The target, a VOC family protein from Chloroflexota, had the sequence: MNHLRGLTIATINMRQMVRFYNAVFDARLKATASIGGQQFYGGAIGALELTLCPNEIAGVAAQQNRQQLRFEVSDIERVMGRGLACHGSEVNPIDEYAGAKVASLADPDGNTIEFVQLLP

The starting design, a 67-residue minibinder, had the sequence: RRLDPVDVARLRRADGSPIDPANAFLYLVDSDADDDVTLEQLSPTTYELPFRTGDWKGSIRFFDDAR

Predicted complex (target, then binder):
């Protein structure tokens, strides 16, 4: 059984990222540690610990986005609306495939997130 | 301790090989201590870690095109 404890996301748009993740995921991100004058934020997605780390500290060297979050949601229209209101952008509009609604947003840093709502 | 490439090194491909930490740009902290976490392989270059946490159900998809 996989027990993922935490997720860290490096960001170059901290203020916008905090607002986006709070609106979409109710992350309740708040300032935590400061290292070298760079402010970290911490919160959670459910029980999953979420940390936003300034990219200046994280030192992420990847040439491209190497991961994508994917979530099942109960109200995809609400999720998309909250993201768009809080610095997100639409990547794919809500569309229906095989008994589910699917859509995607980009967060303020351009990381894509997919949402799925299973239909009854 | 939230940025720990060693915790990413506990992730395993379906064949048991580790994920190269240099290709990861989000860090995972495993709460179950010592067990390696085997990723579900979706394609030759795409892996997935399904999870459930509180009211949230989802997955993290990893793209490993350096393999």
């Amino acid at each position: 059984m996989n027990h993922l404890r935490g997720l860290t996301i490096a960001t170059i748009n901290m203020r916008q990222m905090v607002r986006f993740y709070n609106a979409v995921f109710d992350a309740r991100l708040k300032a935590t540690a400061s290292i070298g004058g760079q402010q970290f934020y911490g919160g959670a997605i459910g029980a999953l610990e979420l940390t936003l780390c300034p990219n200046e500290i994280a030192g992420v060297a990847a040439q491209q986005n190497r991961q994508q979050l994917r979530f099942e949601v109960s109200d995809i229209e609400r999720v998309m609306g909250r993201g768009l209101a809080c610095h997100g952008s639409e990547v794919n509009p809500i569309d229906e495939y095989a008994g589910a609604k699917v859509a995607s947003l980009a967060d303020p840093d351009g990381n894509t997130i997919e949402f799925v709502q299973l239909l009854p | 301790r939230r940025l720990d490439p060693v915790d990413v090194a506990r992730l395993r491909r379906a064949d048991g090989s580790p994920i190269d930490p240099a290709n990861a740009f989000l860090y995972l902290v495993d709460s179950d201590a010592d067990d390696d976490v085997t990723l579900e392989q979706l394609s030759p270059t795409t892996y997935e870690l399904p999870f459930r946490t509180g009211d949230w159900k989802g997955s993290i998809r990893f793209f490993d095109d350096a393999r």

All structures and binding effects described here were computed, and none was measured.

The site centred on two stretches of the target, G6–I9 and R66–E72, which paired through backbone hydrogen bonds with binder strands 2 and 6, respectively. Beside these pairings, binder F51 and W56 lay against a hydrophobic patch formed by target L4, F25, I45 and F71. Binder E48, K57 and D65 formed salt bridges with target R70, E72 and R66, in that order.

## Variant 1: L26F/R61S/F63L

Binder L26 had contacted target L7, T8, I9 and Q67. On strand 6, R61 had paired with target Q68, near the like charge of R70, and F63 had rested against target R66–Q68. According to the structural model, the three substitutions decreased binding, so the starting design remained the running best. The variant could not be placed reliably on the target, leaving the responsible substitution unidentified.

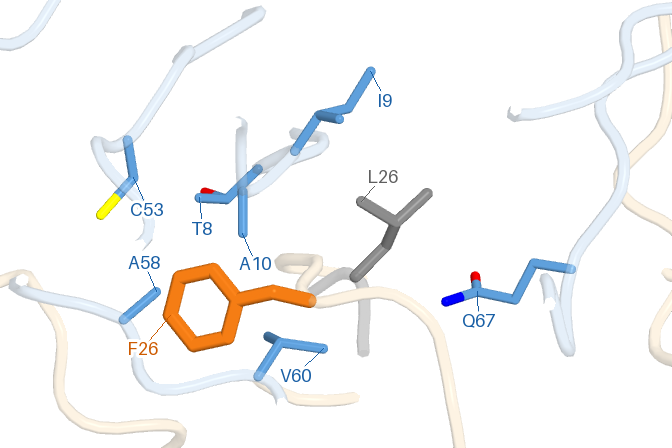
L26F is shown with target residues including T8, I9 and Q67, with the old side chain gray, the new one orange and the target's residues blue. Here and below, any dashes link polar atoms that lie close in one sampled model; some don't hold up in repeat predictions, and the text doesn't count them.

## Variant 2: A66P

Binder A66, in the C-terminal loop, had no persistent target contact. A66P was expected to leave the strength of the complex about unchanged and was not kept. The proline touched target Q64, while binder D65 lost its salt bridge to target R66, so gain and loss may have cancelled.

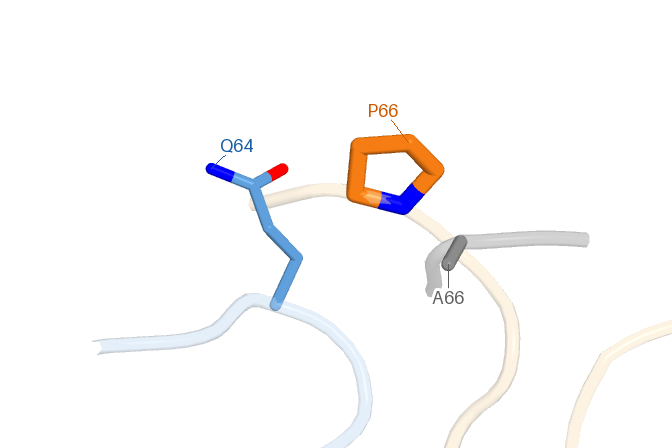
A66P is shown beside target Q64, with the old binder laid onto the new pose.

## Variant 3: L28F/R61K

Binder L28, on strand 2, had contacted target L4, and R61 had sat near target R70. With L28F/R61K, the running best was predicted to be roughly matched as a binder, and it stayed in place. F28 only grazed target H3–R5, and binder L49 lost contact with target L4. K61 kept the backbone bond to target Q68 without the close approach to R70. Reduced repulsion may have offset looser packing.

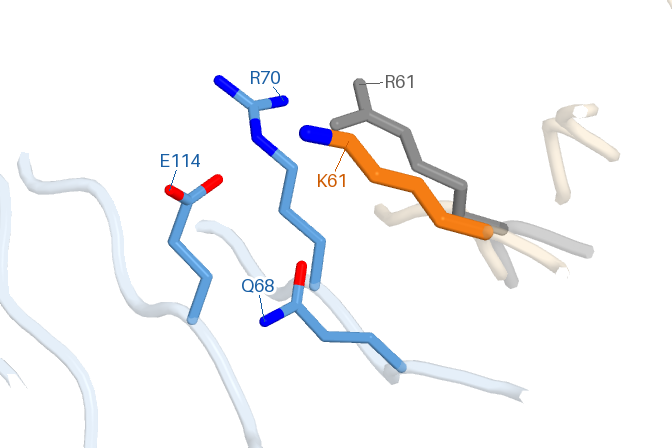
R61K is shown with target Q68, R70 and E114.

## Variant 4: I19L/A22M

Neither I19 nor A22, in the loop before binder strand 2, had touched the target consistently. The model indicated that I19L/A22M increased binding, and the variant became the running best. M22 reached target A62 and R66, whereas L19 still made no steady contact and binder L49 came away from target L4. The long, flexible methionine probably covered surface beyond the reach of alanine, although the substitutions were not tested separately.

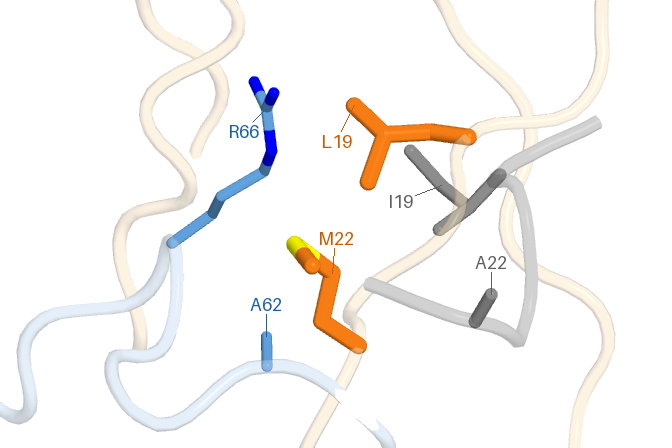
A22M and I19L are shown with target A62 and R66, with the old binder laid onto the new pose.

## Variant 5: Y27D

In the running best, binder Y27 on strand 2 paired with the backbone of target R5 and G6 and lay over G6. Y27D was expected to weaken the complex and was dropped. No dependable pose emerged to explain this. Plausibly, a short, charged side chain could not replace the ring's cover of the target glycine, and aspartate also tends to suit strands poorly.

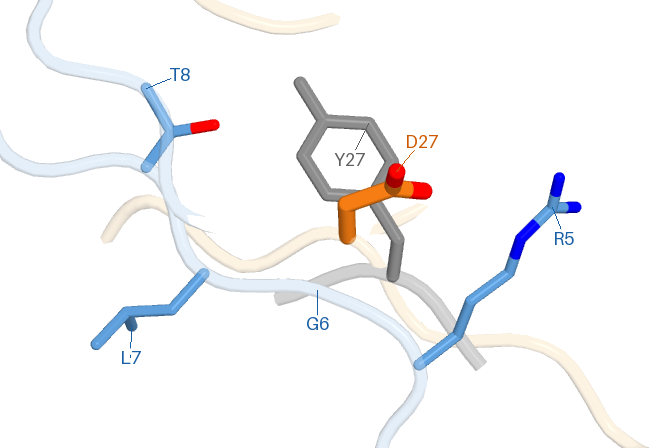
Y27D is shown with target R5, G6, L7 and T8.

## Variant 6: D64R

Binder D64, just past strand 6, had made only marginal contact with target R66. Against D64R, the running best was predicted to remain the better binder and was retained. The variant's position on the target was uncertain, but exchanging a negative charge for a positive one beside target R66 may have introduced repulsion.

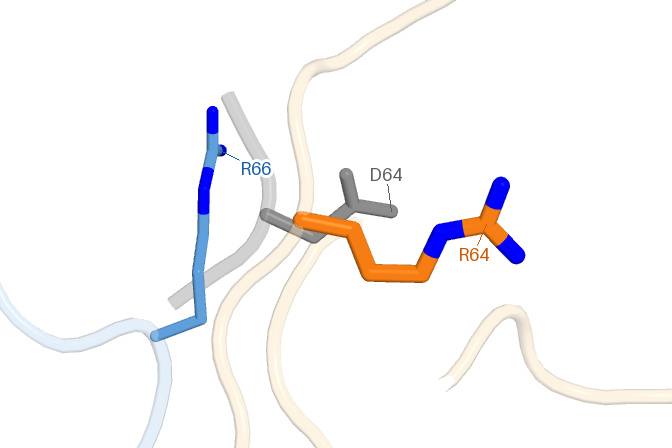
D64R is shown beside target R66.

## Variant 7: A24L/Y27H

On binder strand 2, A24 had touched target Q67 and Y27 had covered target G6. According to the structural model, A24L/Y27H increased binding, and both substitutions were carried forward. L24 added contact with target L7. H27 preserved the backbone pairing, lay along target R5–T8 and hydrogen-bonded to T8. The larger hydrophobic side chain, the polar ring or both could have accounted for the gain.

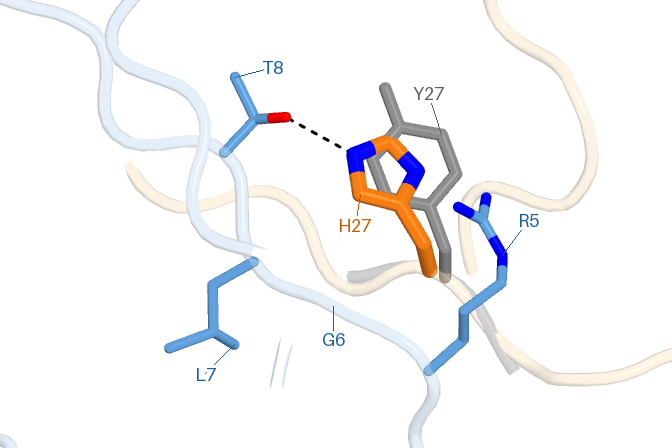
Y27H is shown with target R5, G6, L7 and T8.

## Variant 8: F25L

Binder F25, on strand 2, had paired with target T8 and set its ring against target T8, A58 and V60. F25L was expected to leave the complex about as stable and was not adopted. L25 retained only the interactions with T8. Elsewhere, binder N23, H27 and I60 lost some packing, while F63 gained a backbone hydrogen bond to target R66. Strand pairing appeared to matter more here than the ring.

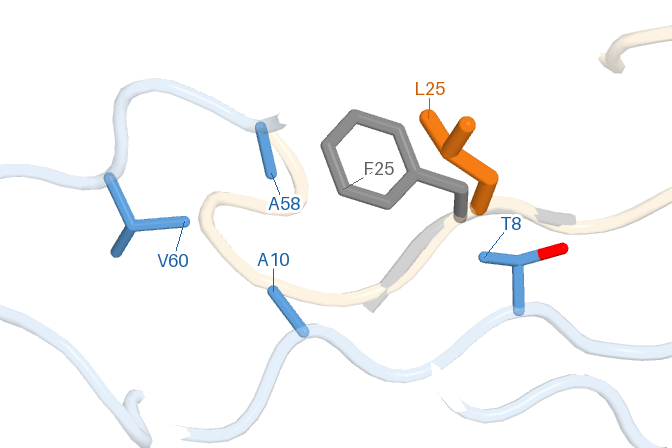
F25L is shown with target T8, A10, A58 and V60.

## Variant 9: V6A/V37S/F63M

Binder V6, in a loop, had no steady contact, V37 on strand 3 had brushed target N2, and F63 had lain along target R66–Q68. The running best was predicted to be a far better binder than this variant, which was discarded. No reliable pose was obtained. Losing the ring at 63 or a strand-favoring valine at 37 might have been costly, but the effects could not be separated.

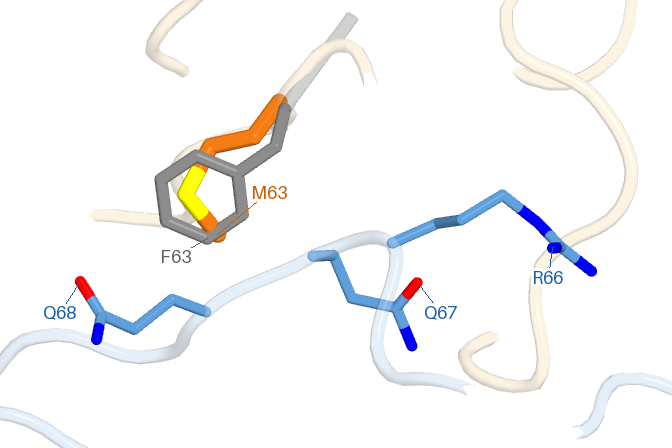
F63M is shown with target R66, Q67 and Q68.

## Variant 10: A66P

A66P was tried again, now in a design where binder A66 lightly touched target R66. In the model, it increased binding and joined the running best. P66 rested against target R66, binder D64 and R67 gained backbone hydrogen bonds to target R66 and N65, and binder M22 reached target Q64. The D65 salt bridge was again lost, as was some packing by binder I60 and F63. Proline may have steadied the tail, with a benefit that depended on substitutions acquired since variant 2.

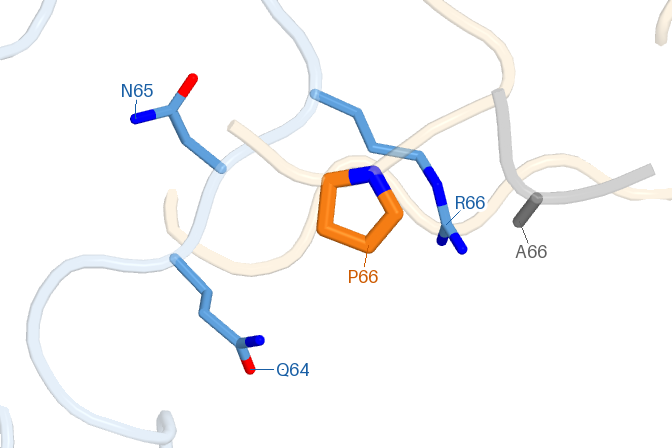
A66P is shown with target Q64, N65 and R66, with the old binder laid onto the new pose.

## Variant 11: N23A/V37A

Binder N23, just before strand 2, had paired with target A10, touched N65 and hydrogen-bonded to Q67 and N111. Binder V37 had contacted target N2. N23A/V37A was expected to weaken the complex greatly and was not kept. The variant had no well-defined pose. Alanine cannot make asparagine's side-chain hydrogen bonds, which offered one explanation, but V37 had also been replaced in variant 9 and may have contributed.

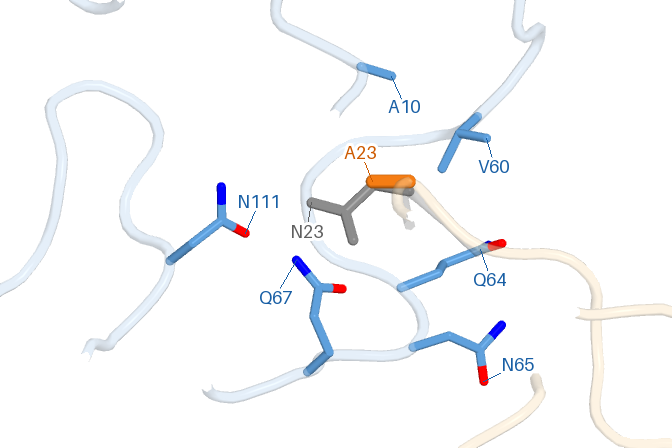
N23A is shown with target residues including A10, N65, Q67 and N111.

## Variant 12: L26G/G58Q

Binder L26 had nestled against target L4 and L7, and G58 on strand 6 had skimmed target R70 and F71. The running best was predicted to bind far better than L26G/G58Q and was retained. New contacts could not be assigned with confidence. Glycine at 26 probably removed hydrophobic packing and loosened the strand, while glutamine at 58 may have crowded target F71. Either could have sufficed.

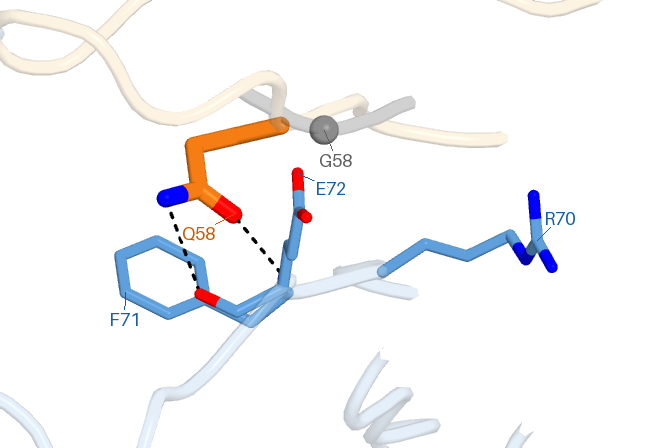
G58Q is shown with target R70, F71 and E72.

## Variant 13: D7N/V29A/G58A

Among the binder's loop residues, D7 had no steady contact, whereas V29 had paired with target H3 and touched H3 and R5. Binder G58 had scarcely reached target R70 and F71. According to the structural model, the substitutions increased binding, and all three were carried forward. Binder A58 now met target F71, and binder F51 gained contact with target L48. A29 kept only the H3 interactions, and N7 still had no steady partner. A methyl group filling space beside F71 was a plausible cause, though G58A was never tested alone.

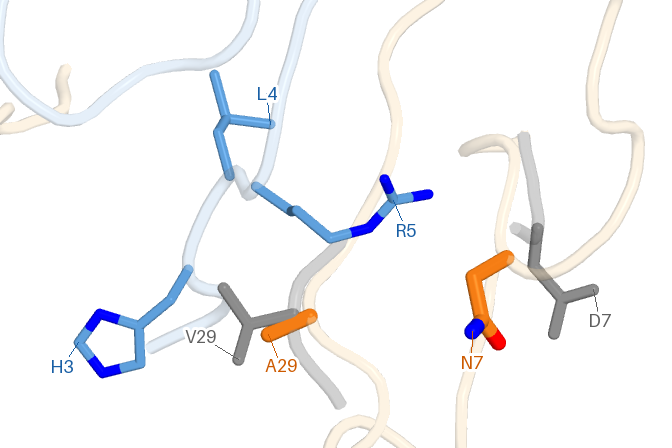
V29A and D7N are shown with target H3, L4 and R5.

## Variant 14: R2Y/K57H/R67S

Near the binder's termini, R2 had lain against target A33 and F40, and R67 had bonded to the backbone of target N65. K57 on strand 6 had paired with target E72. The substitutions were expected to weaken the complex markedly and were dropped. Y2 touched target I35 instead, H57 kept the E72 contacts, and S67 made no steady contact. Binder M22 and P66 also lost contact with target N65 and Q64, respectively. Release of the tail, or less positive charge beside E72, may have contributed.

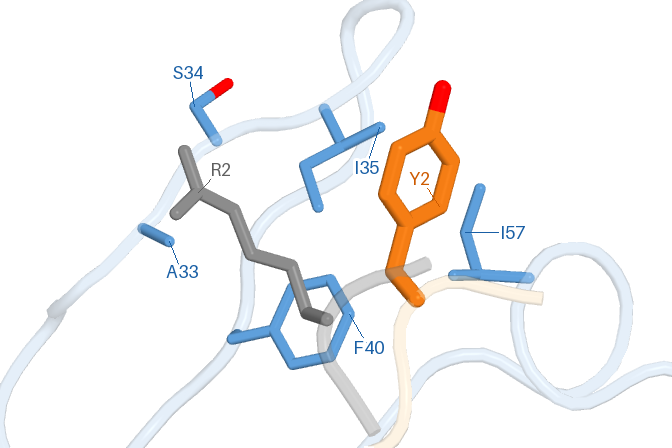
R2Y is shown with target residues including A33, I35 and F40.

## Variant 15: N7P/M22A/H27S

Binder N7 had no persistent contact, M22 had covered target Q64–R66, and H27 had lain along target R5–L7 and hydrogen-bonded to T8. The running best was predicted to outperform this variant and stayed in place. P7 gained no steady contact, A22 only grazed target V60, and S27 bonded to the target backbone but lost the ring's packing and the T8 bond. Binder L3 and L26 also lost some packing, although T53 gained contact with target I45. Shortening residues 22 and 27 probably cost contact surface, consistent with variants 4 and 7, but neither change was isolated.

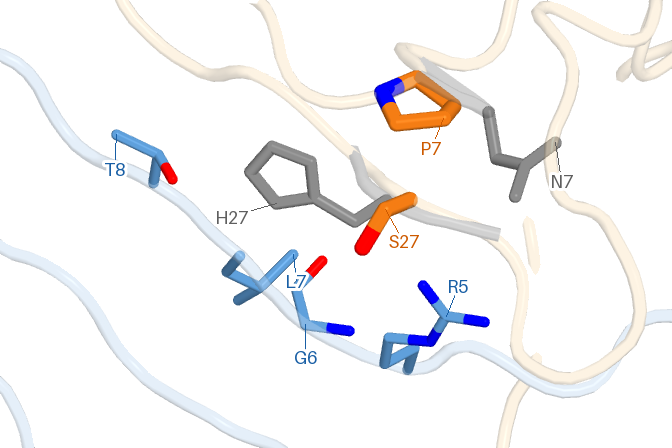
H27S and N7P are shown with target R5, G6, L7 and T8.

## Variant 16: S59I

Binder S59, on strand 6, had paired with the backbone of target R70. The model indicated that S59I decreased binding, and it was not adopted. I59 kept the pairing but added no packing, and binder F51 lost contact with target F71. The branched side chain may have disturbed the hydrophobic patch indirectly, since its own contacts did not explain the result.

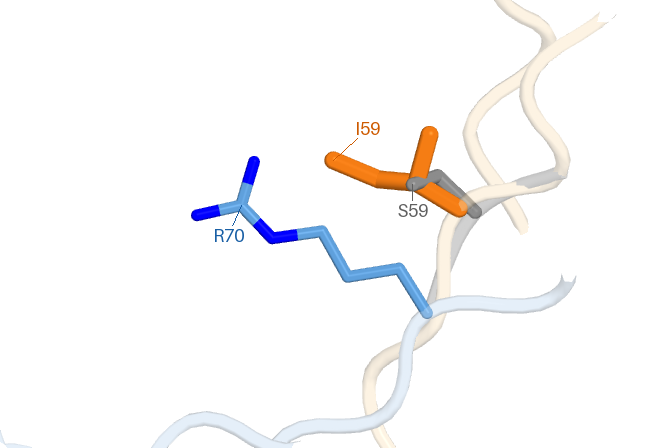
S59I is shown beside target R70.

## Variant 17: V6T/F25Q/D34H

Binder loop residues V6 and D34 had no steady contacts, while F25 had rested against target T8, A58 and V60. The substitutions were expected to leave the strength of the complex essentially unchanged and were not kept. Q25 retained the backbone bond to T8 without the packing, T6 brushed target R5, and H34 made no lasting contact. Binder N23 gained interactions with target A62, while binder L3 lost contact with target T8. As with F25L, the ring at 25 appeared dispensable.

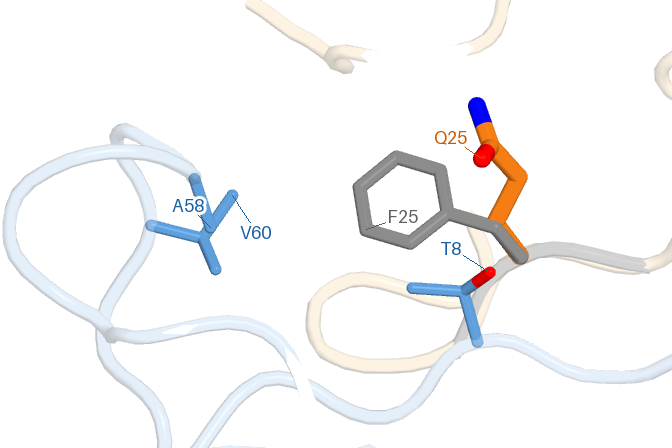
F25Q is shown with target T8, A58 and V60.

## Final design and target preferences

The best design overall was variant 13, which carried D7N/I19L/A22M/A24L/Y27H/V29A/G58A/A66P and was predicted to bind far better than the starting design.

Its sequence was: RRLDPVNVARLRRADGSPLDPMNLFLHLADSDADDDVTLEQLSPTTYELPFRTGDWKASIRFFDDPR

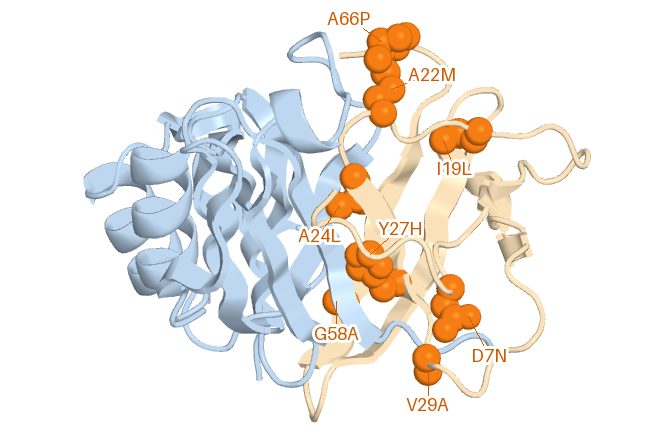
The final complex is shown with the target pale blue, the binder pale orange and the side chains that differ from the start as orange spheres.

The predictions favored a binder that paired strand 2 with target R5–T8 and strand 6 with target R66–E72. Hydrophobic side chains supported this pairing, with binder L24 and L26 against target L7, binder F51 and W56 against target F71, and binder F63 along target Q67 and Q68. The favored designs also had a small alanine at 58, a long methionine at 22 reaching target Q64–R66, a hydrogen-bonding asparagine at 23, and a polar ring at 27 able to bond to target T8. Most of these preferences were inferred from combined substitutions. Proline at 66 helped as a single substitution, but only in the later background, and position 25 accepted leucine or glutamine with its backbone bond intact.

The predictions disfavored aspartate at binder position 27, isoleucine at 59, and arginine at 64 beside target R66. Less directly, they argued against replacing binder N23, L26, V37 or F63, shortening residues 22 and 27, placing glutamine at 58, or exchanging R2, K57 and R67 together.